Side-chain swaps in a nanobody against aminodeoxychorismate lyase

The surface of aminodeoxychorismate lyase covered by this nanobody ran from a group of loops, across a stretch of β-strand, to a helix near the C-terminus. It mixed hydrophobic patches with polar and charged side chains. Nothing here was measured: the structures were computed, and every statement about binding is a prediction.

Target sequence: MSEQELLAAINIPALPTLEGYLAPDTYLYPRDTSDLVFFRQAAKKMQTDIRTAWEQRAEDLAISSPAEMVNLASIIEKETAHPSDRNSVAAVFHNRLKIDMPLQTDPTVIYGMGETYRGNIRKVDLQTDTPWNTYTRRGLPATPIAMPGRAALLAAVQPAPTDALYFVSLNDGSGKSHFSNNLNAHNQAVQRYILKRP

Starting nanobody: EVQLQASGGGFVQPGGSLRLSCAASGATFSGYIMGWFRQAPGKEREFVSAITDDGDGFHYYADSVKGRFTISRDNSKNTVYLQMNSLRAEDTATYYCAWGHLSVSGPVFSYWGQGTQVTVSS

Structure prediction before any mutation:
Amino acid sequence: MSEQELLAAINIPALPTLEGYLAPDTYLYPRDTSDLVFFRQAAKKMQTDIRTAWEQRAEDLAISSPAEMVNLASIIEKETAHPSDRNSVAAVFHNRLKIDMPLQTDPTVIYGMGETYRGNIRKVDLQTDTPWNTYTRRGLPATPIAMPGRAALLAAVQPAPTDALYFVSLNDGSGKSHFSNNLNAHNQAVQRYILKRP
Amino acid sequence: EVQLQASGGGFVQPGGSLRLSCAASGATFSGYIMGWFRQAPGKEREFVSAITDDGDGFHYYADSVKGRFTISRDNSKNTVYLQMNSLRAEDTATYYCAWGHLSVSGPVFSYWGQGTQVTVSS
């Protein structure tokens, strides 16, 4: 079954691709059911998660549609290492969008590279303008770059109440990050947590 | 493609000075970070110093070199320098220049030079 046929069968006509719209769910049906039944249930869960998250959205968001919520959530999914940081990571991207600051998130560059990604991002990759490259373009990438879970969808519409524009790993094994609202504070955190380590 | 050419290493007595240079080709300095790492035989590579391209640039120094080493840049030559003063035997290592980009989540170093040997011995 092609992606287009699956999209039609699960009745998500506004969905440009399956990426970002099938819930990352570990619940599986027996293998005697058709692929269509499995995908319909995953798509129904995703539709429910999208609808309920959008209905719970905060005021004054940088995004204005469920499609943009899924798009932003796909970035939050790839950028969040620890669940307790999810809403703060969301806030960083909202704050950047509000001031027309490029998102500058490496997962969007990796997505645009597709099969050419070999484990690192080269200077040419950062400078190559693709529909997803958040270094060469402002705003959200052209499509979602991952399949966000329910928690990332909620975080995309319930950002933490912070003015942060940057984050950096604490680099202590916890997966948590330090958040900064200006470049000087960010640079000091980079020195403290990343560049002092032997 | 970015290529990094490190130079300026050599043999020096304790208390002496050396100046390392790292010229980058194929890169702009703006919006990026360049720095120095070092590796002594049998030890892991360790951070020495780095400089960003944001206004006057933010300068990073490992605790072991702070006050003795000074990092600087010349954007017209696309080159970063490391002035190393009051050198000690424990500064003996191969010094590697590195280049990276600044993501929303901090610096990511992706290019490395071949290195230049610094030997401090009486």
């Amino acid at each position: 079954m092609s992606e287009q046929e699956l999209l039609a069968a699960i009745n998500i006509p506004a969905l440009p691709t399956l990426e970002g719209y099938l819930a990352p769910d570990t619940y599986l049906y027996p293998r005697d059911t058709s692929d269509l039944v499995f995908f319909r249930q995953a798509a129904k869960k995703m539709q429910t998660d999208i609808r309920t998250a959008w209905e719970q959205r905060a005021e004054d968001l940088a995004i204005s549609s469920p499609a943009e919520m899924v798009n932003l959530a796909s970035i939050i999914e790839k950028e969040t290492a620890h669940p307790s940081d999810r809403n703060s990571v969301a806030a960083v991207f909202h704050n950047r969008l509000k001031i027309d600051m490029p998102l500058q998130t490496d997962p969007t560059v990796i997505y645009g590279m597709g099969e050419t990604y070999r484990g690192n991002i080269r200077k040419v990759d950062l400078q190559t303008d693709t529909p997803w490259n958040t270094y060469t373009r402002r705003g959200l990438p052209a499509t979602p770059i991952a399949m966000p879970g329910r928690a990332a969808l909620l975080a995309a519409v319930q950002p933490a109440p912070t003015d942060a524009l940057y984050f950096v790993s604490l680099n202590d094994g916890s997966g948590k990050s330090h958040f900064s609202n200006n470049l000087n504070a960010h640079n000091q955190a980079v020195q403290r947590y990343i560049l002092k380590r032997p | 493609e970015v290529q990094l050419q490190a130079s300026g290493g050599g043999f020096v007595q304790p208390g002496g000075s050396l100046r390392l240079s790292c010229a980058a080709s194929g890169a702009t300095f703006s919006g990026y970070i360049m720095g120095w790492f070092r590796q002594a035989p049998g030890k892991e590579r360790e951070f020495v110093s780095a400089i960003t391209d944001d206004g006057d640039g933010f300068h990073y120094y490992a605790d072991s070199v702070k006050g003795r080493f000074t990092i600087s840049r010349d954007n017209s030559k696309n080159t970063v320098y490391l002035q190393m003063n009051s050198l000690r035997a424990e500064d003996t290592a191969t010094y590697y220049c590195a280049w990276g980009h600044l993501s929303v989540s901090g610096p990511v170093f992706s290019y490395w030079g071949q290195g230049t040997q610094v030997t401090v011995s009486s």

Residues are numbered sequentially along each chain, without an antibody numbering scheme. In the starting model, the nanobody's CDR3 reached the target's loops and strand, with V104 against target F93 and F167 and H101 hydrogen-bonded to target D106. Nanobody F58 and Y60 lay along the helix bearing target N187, while V2, W99 and Y111 gathered around target K123. Each round applied swaps to the parent, the best design up to that point, and was judged against it.

Round 1. V104F+Y111L, both in CDR3, ranked far worse than the parent. The variant could not be placed reliably, so its contacts were unknown. V104 had nestled among target F93, R96, Q104, T105 and F167, pairing its backbone with Q104 and F167, and Y111 had rested on target R122 and bonded to the K123 backbone. A phenyl ring may have been too large for the valine's enclosed site, although neither swap was tested alone.

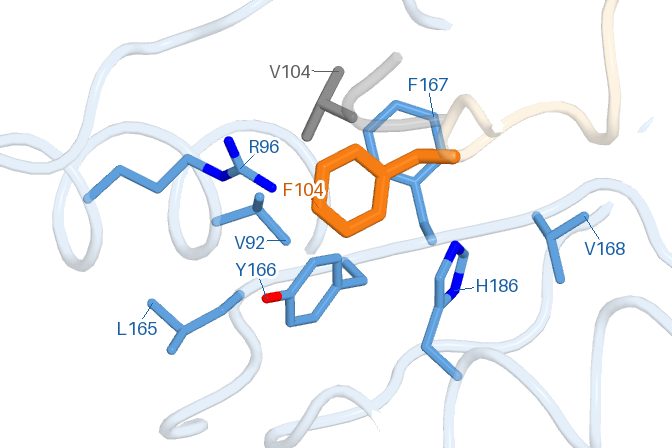
V104F near target R96, Y166 and F167, with the variant laid onto the parent's pose; the old side chain is gray, the new one orange and the target's residues blue. Only one of the repeated predictions is pictured each time, with dashes for its possible hydrogen bonds; the discussion ignores those that don't recur across predictions.

Round 2. F58M+F109D came out behind in the prediction. In CDR2, methionine still lay against target N187, while CDR3 position 109 traded a glancing contact with target L195 for equally faint ones with N120 and I121. Nanobody Y32 and L102 found new contacts, but Y60 lost its hydrogen bond to target N187 and its contact with V190. A loosened hold on the helix may have outweighed the gains, and the parent was kept.

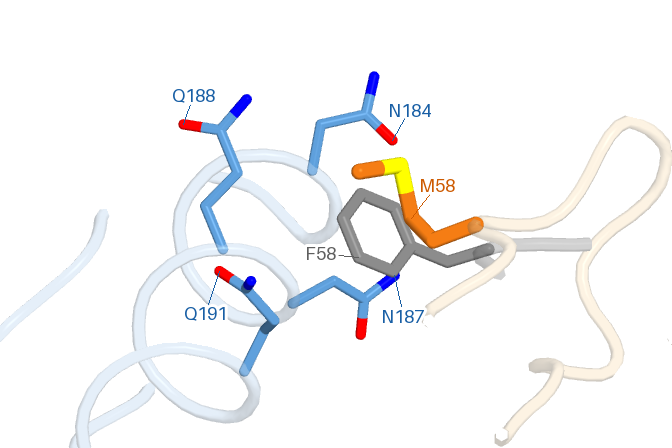
F58M beside target N184, N187, Q188 and Q191.

Round 3. D56N+G57D+F58Y, all in CDR2, was predicted to bind better and became the parent. D56 had lacked a steady partner, whereas N56 settled against target L183. Position 57 stayed clear of the target, and Y58 preserved the ring contact with target N187. A neutral amide plausibly sat more easily beside leucine than a carboxylate did, but the gain belonged to the three swaps together.

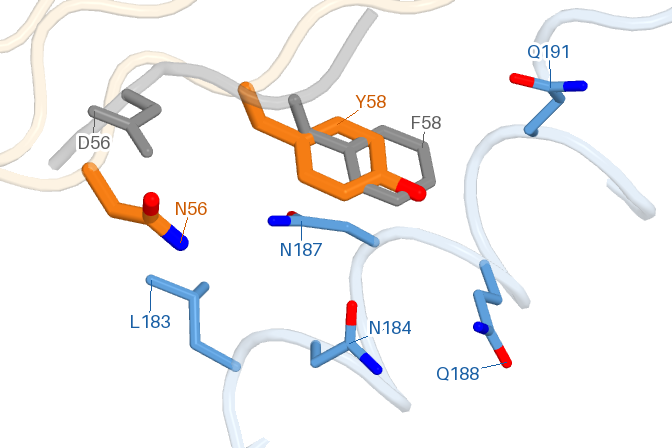
F58Y and D56N along the target helix carrying L183, N187 and Q191.

Round 4. G31N+H101R+L102Y was much less likely to bind, by the model. H101 had hydrogen-bonded to target D106 while fitting against L126 and Y135. Arginine formed a salt bridge with D106 and touched I121 and L126, but lost Y135. Its neighbor Y102 gained a hydrogen bond to target N187, and N31 in CDR1 only grazed target Q104. These attractive new bonds did not rescue the design, perhaps because the site suited a compact ring better than a long, flexible cation.

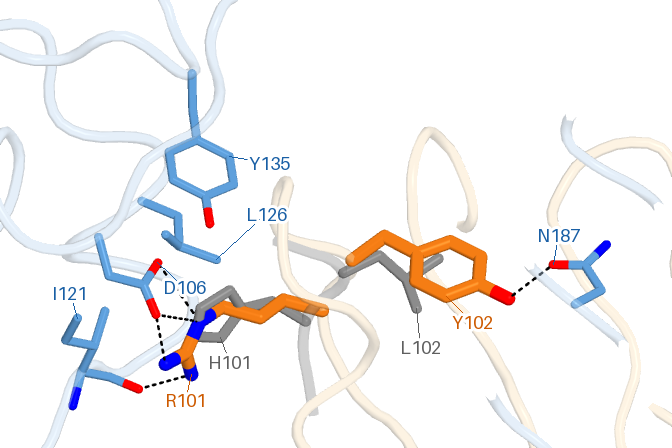
H101R and L102Y with target D106, I121, L126, Y135 and N187.

Round 5. With G55R+L102E, the design came out ahead in the prediction, and both swaps were carried forward. Position 55 in CDR2 made no lasting contact before or after, and E102 in CDR3 merely brushed target Y135, much as leucine had. The visible gain lay elsewhere, in a hydrogen bond from nanobody N56 to target N187. The swaps may have acted through loop shape, but their own contacts did not explain the result.

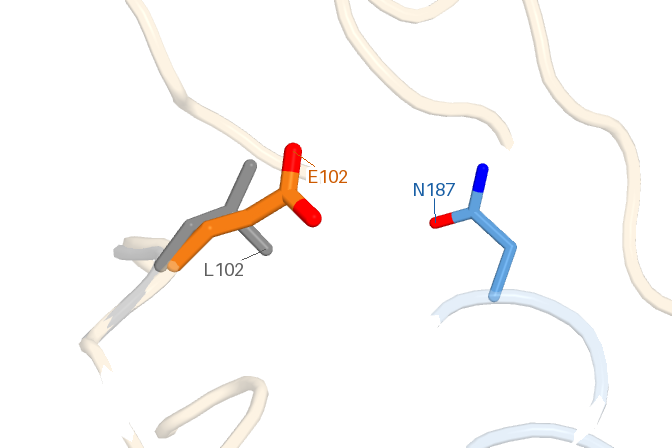
L102E shown with target N187.

Round 6. S103E+P107R, in CDR3, ranked far below the parent. The small serine had only skimmed the target. Glutamate pressed against target T105 and D106 and bonded to the D106 backbone, but brought its negative charge close to target E79 and D106. R107 kept the proline's contact with target V190 and added a hydrogen bond to N187, while nanobody N56 lost its hold on both L183 and N187. Charge repulsion and the loss of proline's rigidity were both plausible costs.

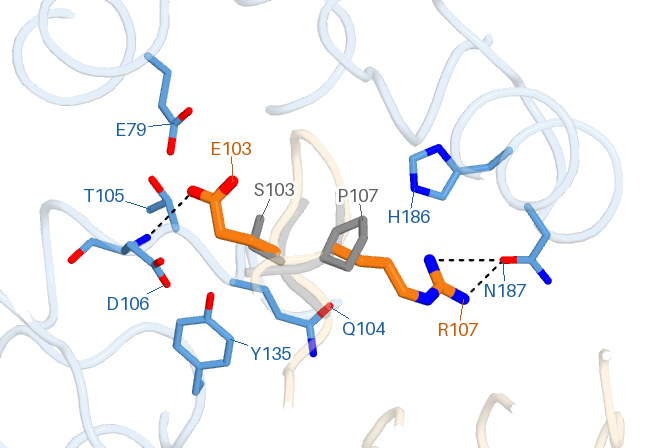
S103E and P107R among target E79, T105, D106 and N187.

Round 7. The model judged F29Y+S110T less likely to bind. In CDR1, Y29 reached target Q127, where phenylalanine had made no steady contact, and framework E46 met target P198. In CDR3, however, S110 had hydrogen-bonded to the backbone of target I121, and threonine only brushed that loop. Its extra methyl group may have turned the hydroxyl away from its partner. Neither swap was retained.

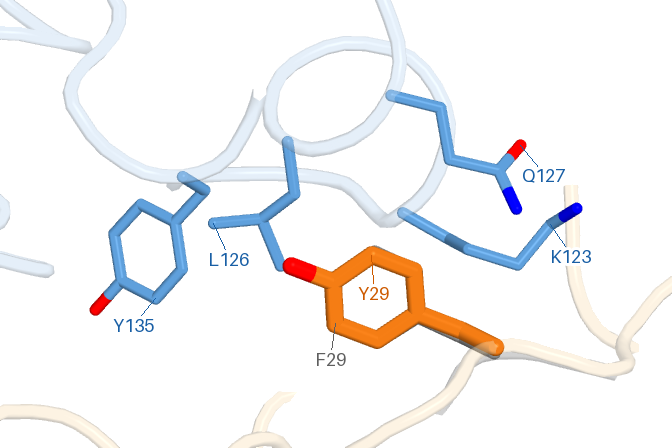
F29Y near target K123, L126 and Q127.

Round 8. Y58R+S105P fell far behind in the prediction. No trustworthy complex emerged to show what replaced the contacts of Y58 with target N187 and S105 with target F167. Proline lacks a backbone NH and restricts the chain, so it could have distorted CDR3 right beside the backbone pairing of V104. The loss of the ring at position 58 could also have contributed.

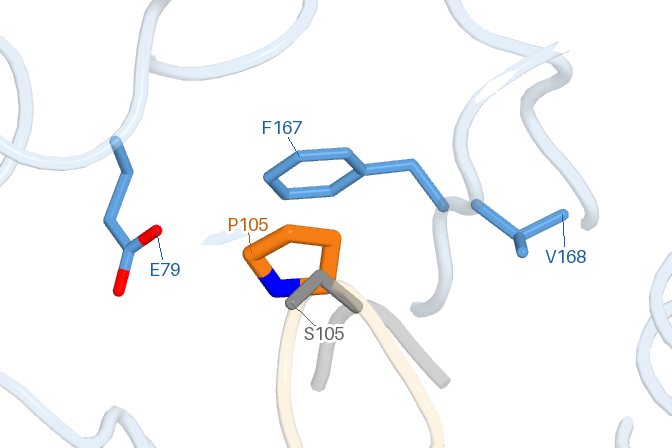
S105P near target E79, F167 and V168.

Round 9. H101K+V108L, both in CDR3, was predicted to bind much worse. The model gave no dependable placement for this variant. In the parent, V108 had just skirted target D106, while H101 bonded to it and lay against target L126 and Y135. As in round 4, a positive charge offered to the aspartate was not enough, though the larger leucine may have shared the blame.

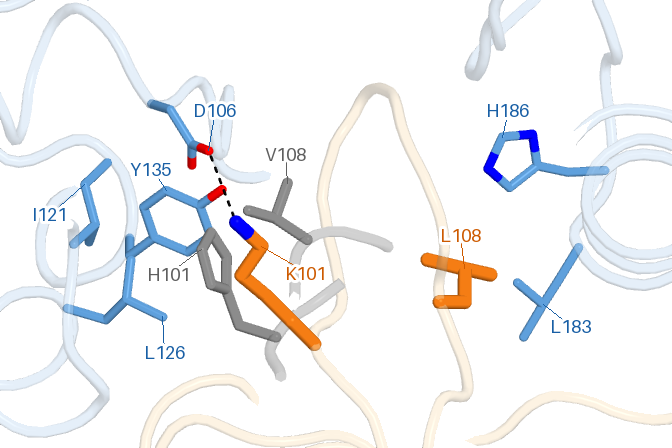
H101K and V108L with target D106, I121, L126 and Y135.

Round 10. Y32Q+Y111S ranked better, and this design became the parent. Position 32 in CDR1 had no steady target contact in either form. Serine at 111 gave up the tyrosine's contacts with target R122 and K123, including the backbone hydrogen bond. Meanwhile, nanobody H101 gained a hydrogen bond to target Y135, and E46 met target P198. Trimming the two rings may have let the nanobody settle more favorably. Since Y111 proved dispensable here, V104F became the likelier cause of the drop in round 1.

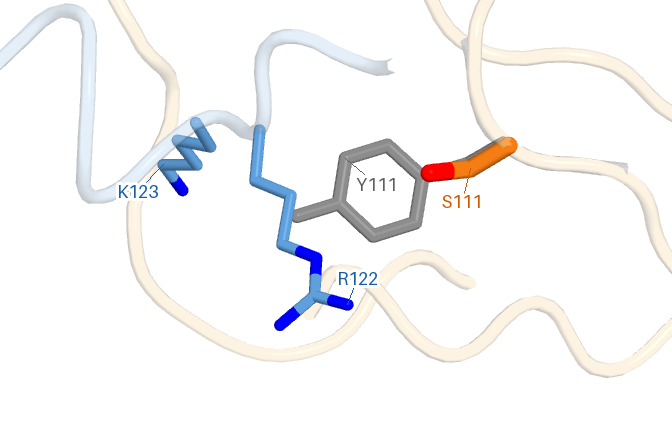
Y111S beside target R122 and K123.

Round 11. N56W+W99Q was far less likely to bind, by the model. Despite its size, W56 hardly reached target L183, and the asparagine's hydrogen bond to N187 was gone. In CDR3, Q99 lost the tryptophan's contact with target K123, and nanobody V2, A27 and F29 let go of that lysine too. An indole offers a broad face to a lysine side chain and may have organized this whole cluster.

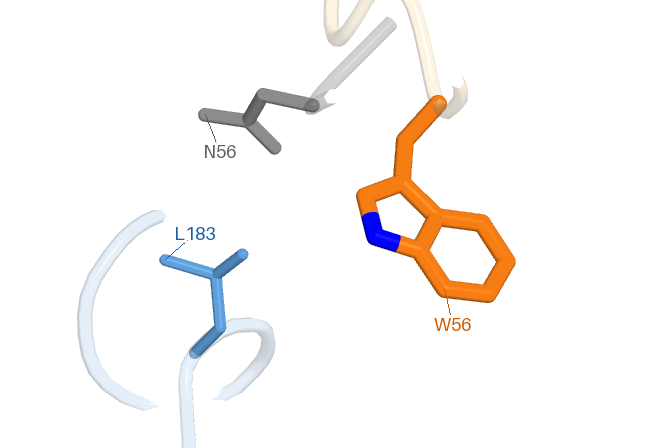
N56W beside target L183, with the parent laid onto the new pose.

Round 12. A50P+G106E ranked much worse. In CDR2, proline lost the alanine's faint contact with target L195. In CDR3, G106 had lain lightly against target F167, V168 and H186, whereas glutamate met I194 instead. The nanobody shifted on the target, gaining some contacts but losing others, including the bond from N56 to target N187. There may have been too little room for a side chain at 106, or proline may have strained the base of CDR2.

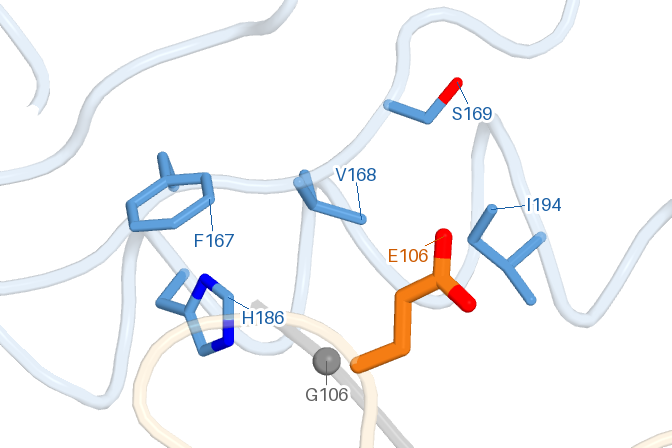
G106E with target F167, V168, H186 and I194.

Round 13. N56D+Y58F+E102S was predicted to bind worse than the parent. D56 touched target L183 and N184 and hydrogen-bonded to both N184 and N187, and F58 added target Q188 to its N187 contact. S102 remained at the fringe, while H101 lost its bond to target Y135. That loss, or the cost of stripping water from a carboxylate, might have mattered, but the richer CDR2 contacts left the outcome largely unexplained.

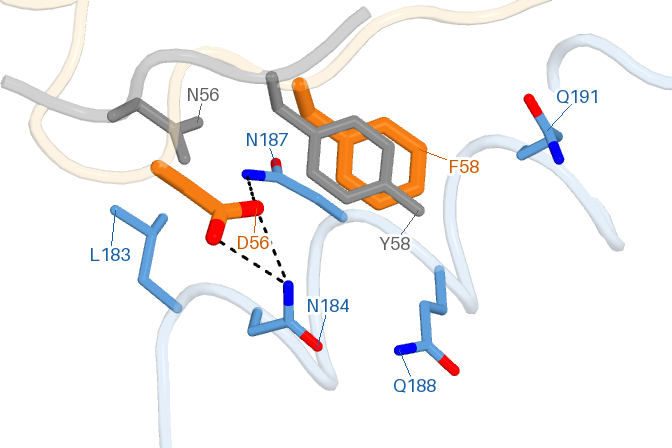
N56D and Y58F facing target L183, N184, N187 and Q188.

Round 14. A27D+H101N+G106Q came out far behind in the prediction. In CDR1, position 27 lost its backbone hydrogen bond to target K123. N101 kept only target L126, giving up both D106 and Y135. Q106 made a backbone hydrogen bond to target H186, but the nanobody moved, as it had in round 12. The repeat suggested that this arrangement depended on glycine at 106, although other swaps accompanied both changes.

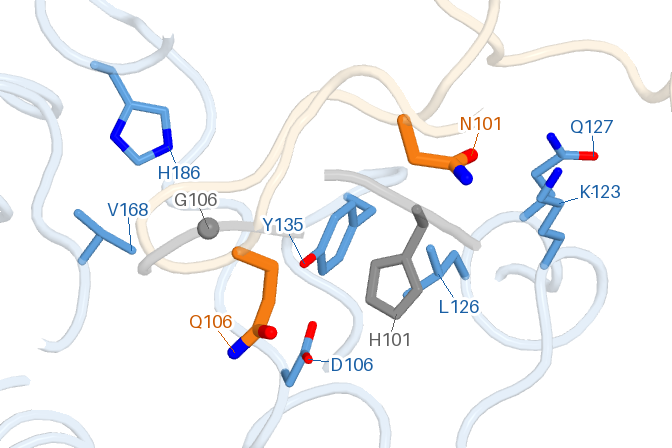
H101N and G106Q with target D106, L126, Y135 and H186.

Round 15. By the model, Y58N+W99D was much less likely to bind. N58 scarcely reached target N187, where the ring had rested. D99 made no steady contact with target K123 despite their opposite charges, and nanobody V2, A27 and F29 again released the lysine. The same losses had accompanied W99Q, supporting the inference that the tryptophan held this corner together.

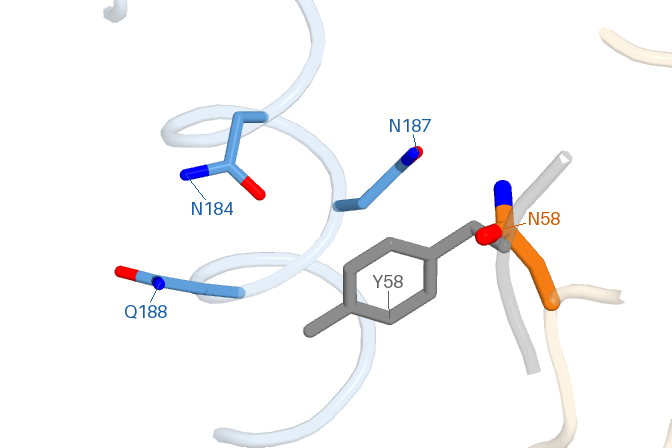
Y58N near target N184, N187 and Q188.

The best design was the parent established in round 10, carrying Y32Q+G55R+D56N+G57D+F58Y+L102E+Y111S. It ranked far better than the starting nanobody, and its interface was predicted with confidence.

Final nanobody: EVQLQASGGGFVQPGGSLRLSCAASGATFSGQIMGWFRQAPGKEREFVSAITDDRNDYHYYADSVKGRFTISRDNSKNTVYLQMNSLRAEDTATYYCAWGHESVSGPVFSSWGQGTQVTVSS

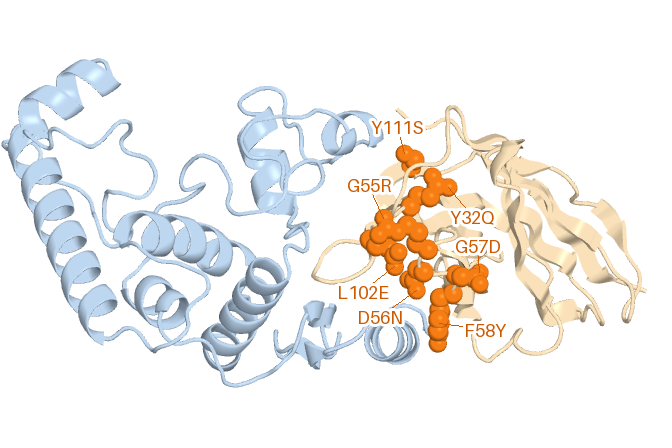
The whole final complex, with the target pale blue, the nanobody pale orange and the side chains that differ from the start as orange spheres.

Because swaps always came in groups, the preferences of single positions remained inferences. At the center, the predictions favored a compact hydrophobic V104 against target F93 and F167, with its backbone free to pair, followed by S105, G106 and P107. They favored histidine at 101, bonding to target D106 and Y135, and serine at 110, bonding to the target I121 backbone. Around target K123 they favored the broad ring of W99, supported by V2, A27 and F29. Along the target helix they favored a neutral amide at 56 and aromatic rings at 58 and 60, all converging on N187. Polar or charged replacements were accepted at nanobody positions 32, 55, 57, 102 and 111, which made little or no contact in the final model. The predictions weighed against extra bulk at 104 or 106, proline at 105, an acid at 103 near target E79 and D106, and trading the rings at 99 or 101 for side chains that offered only a complementary charge or a polar amide.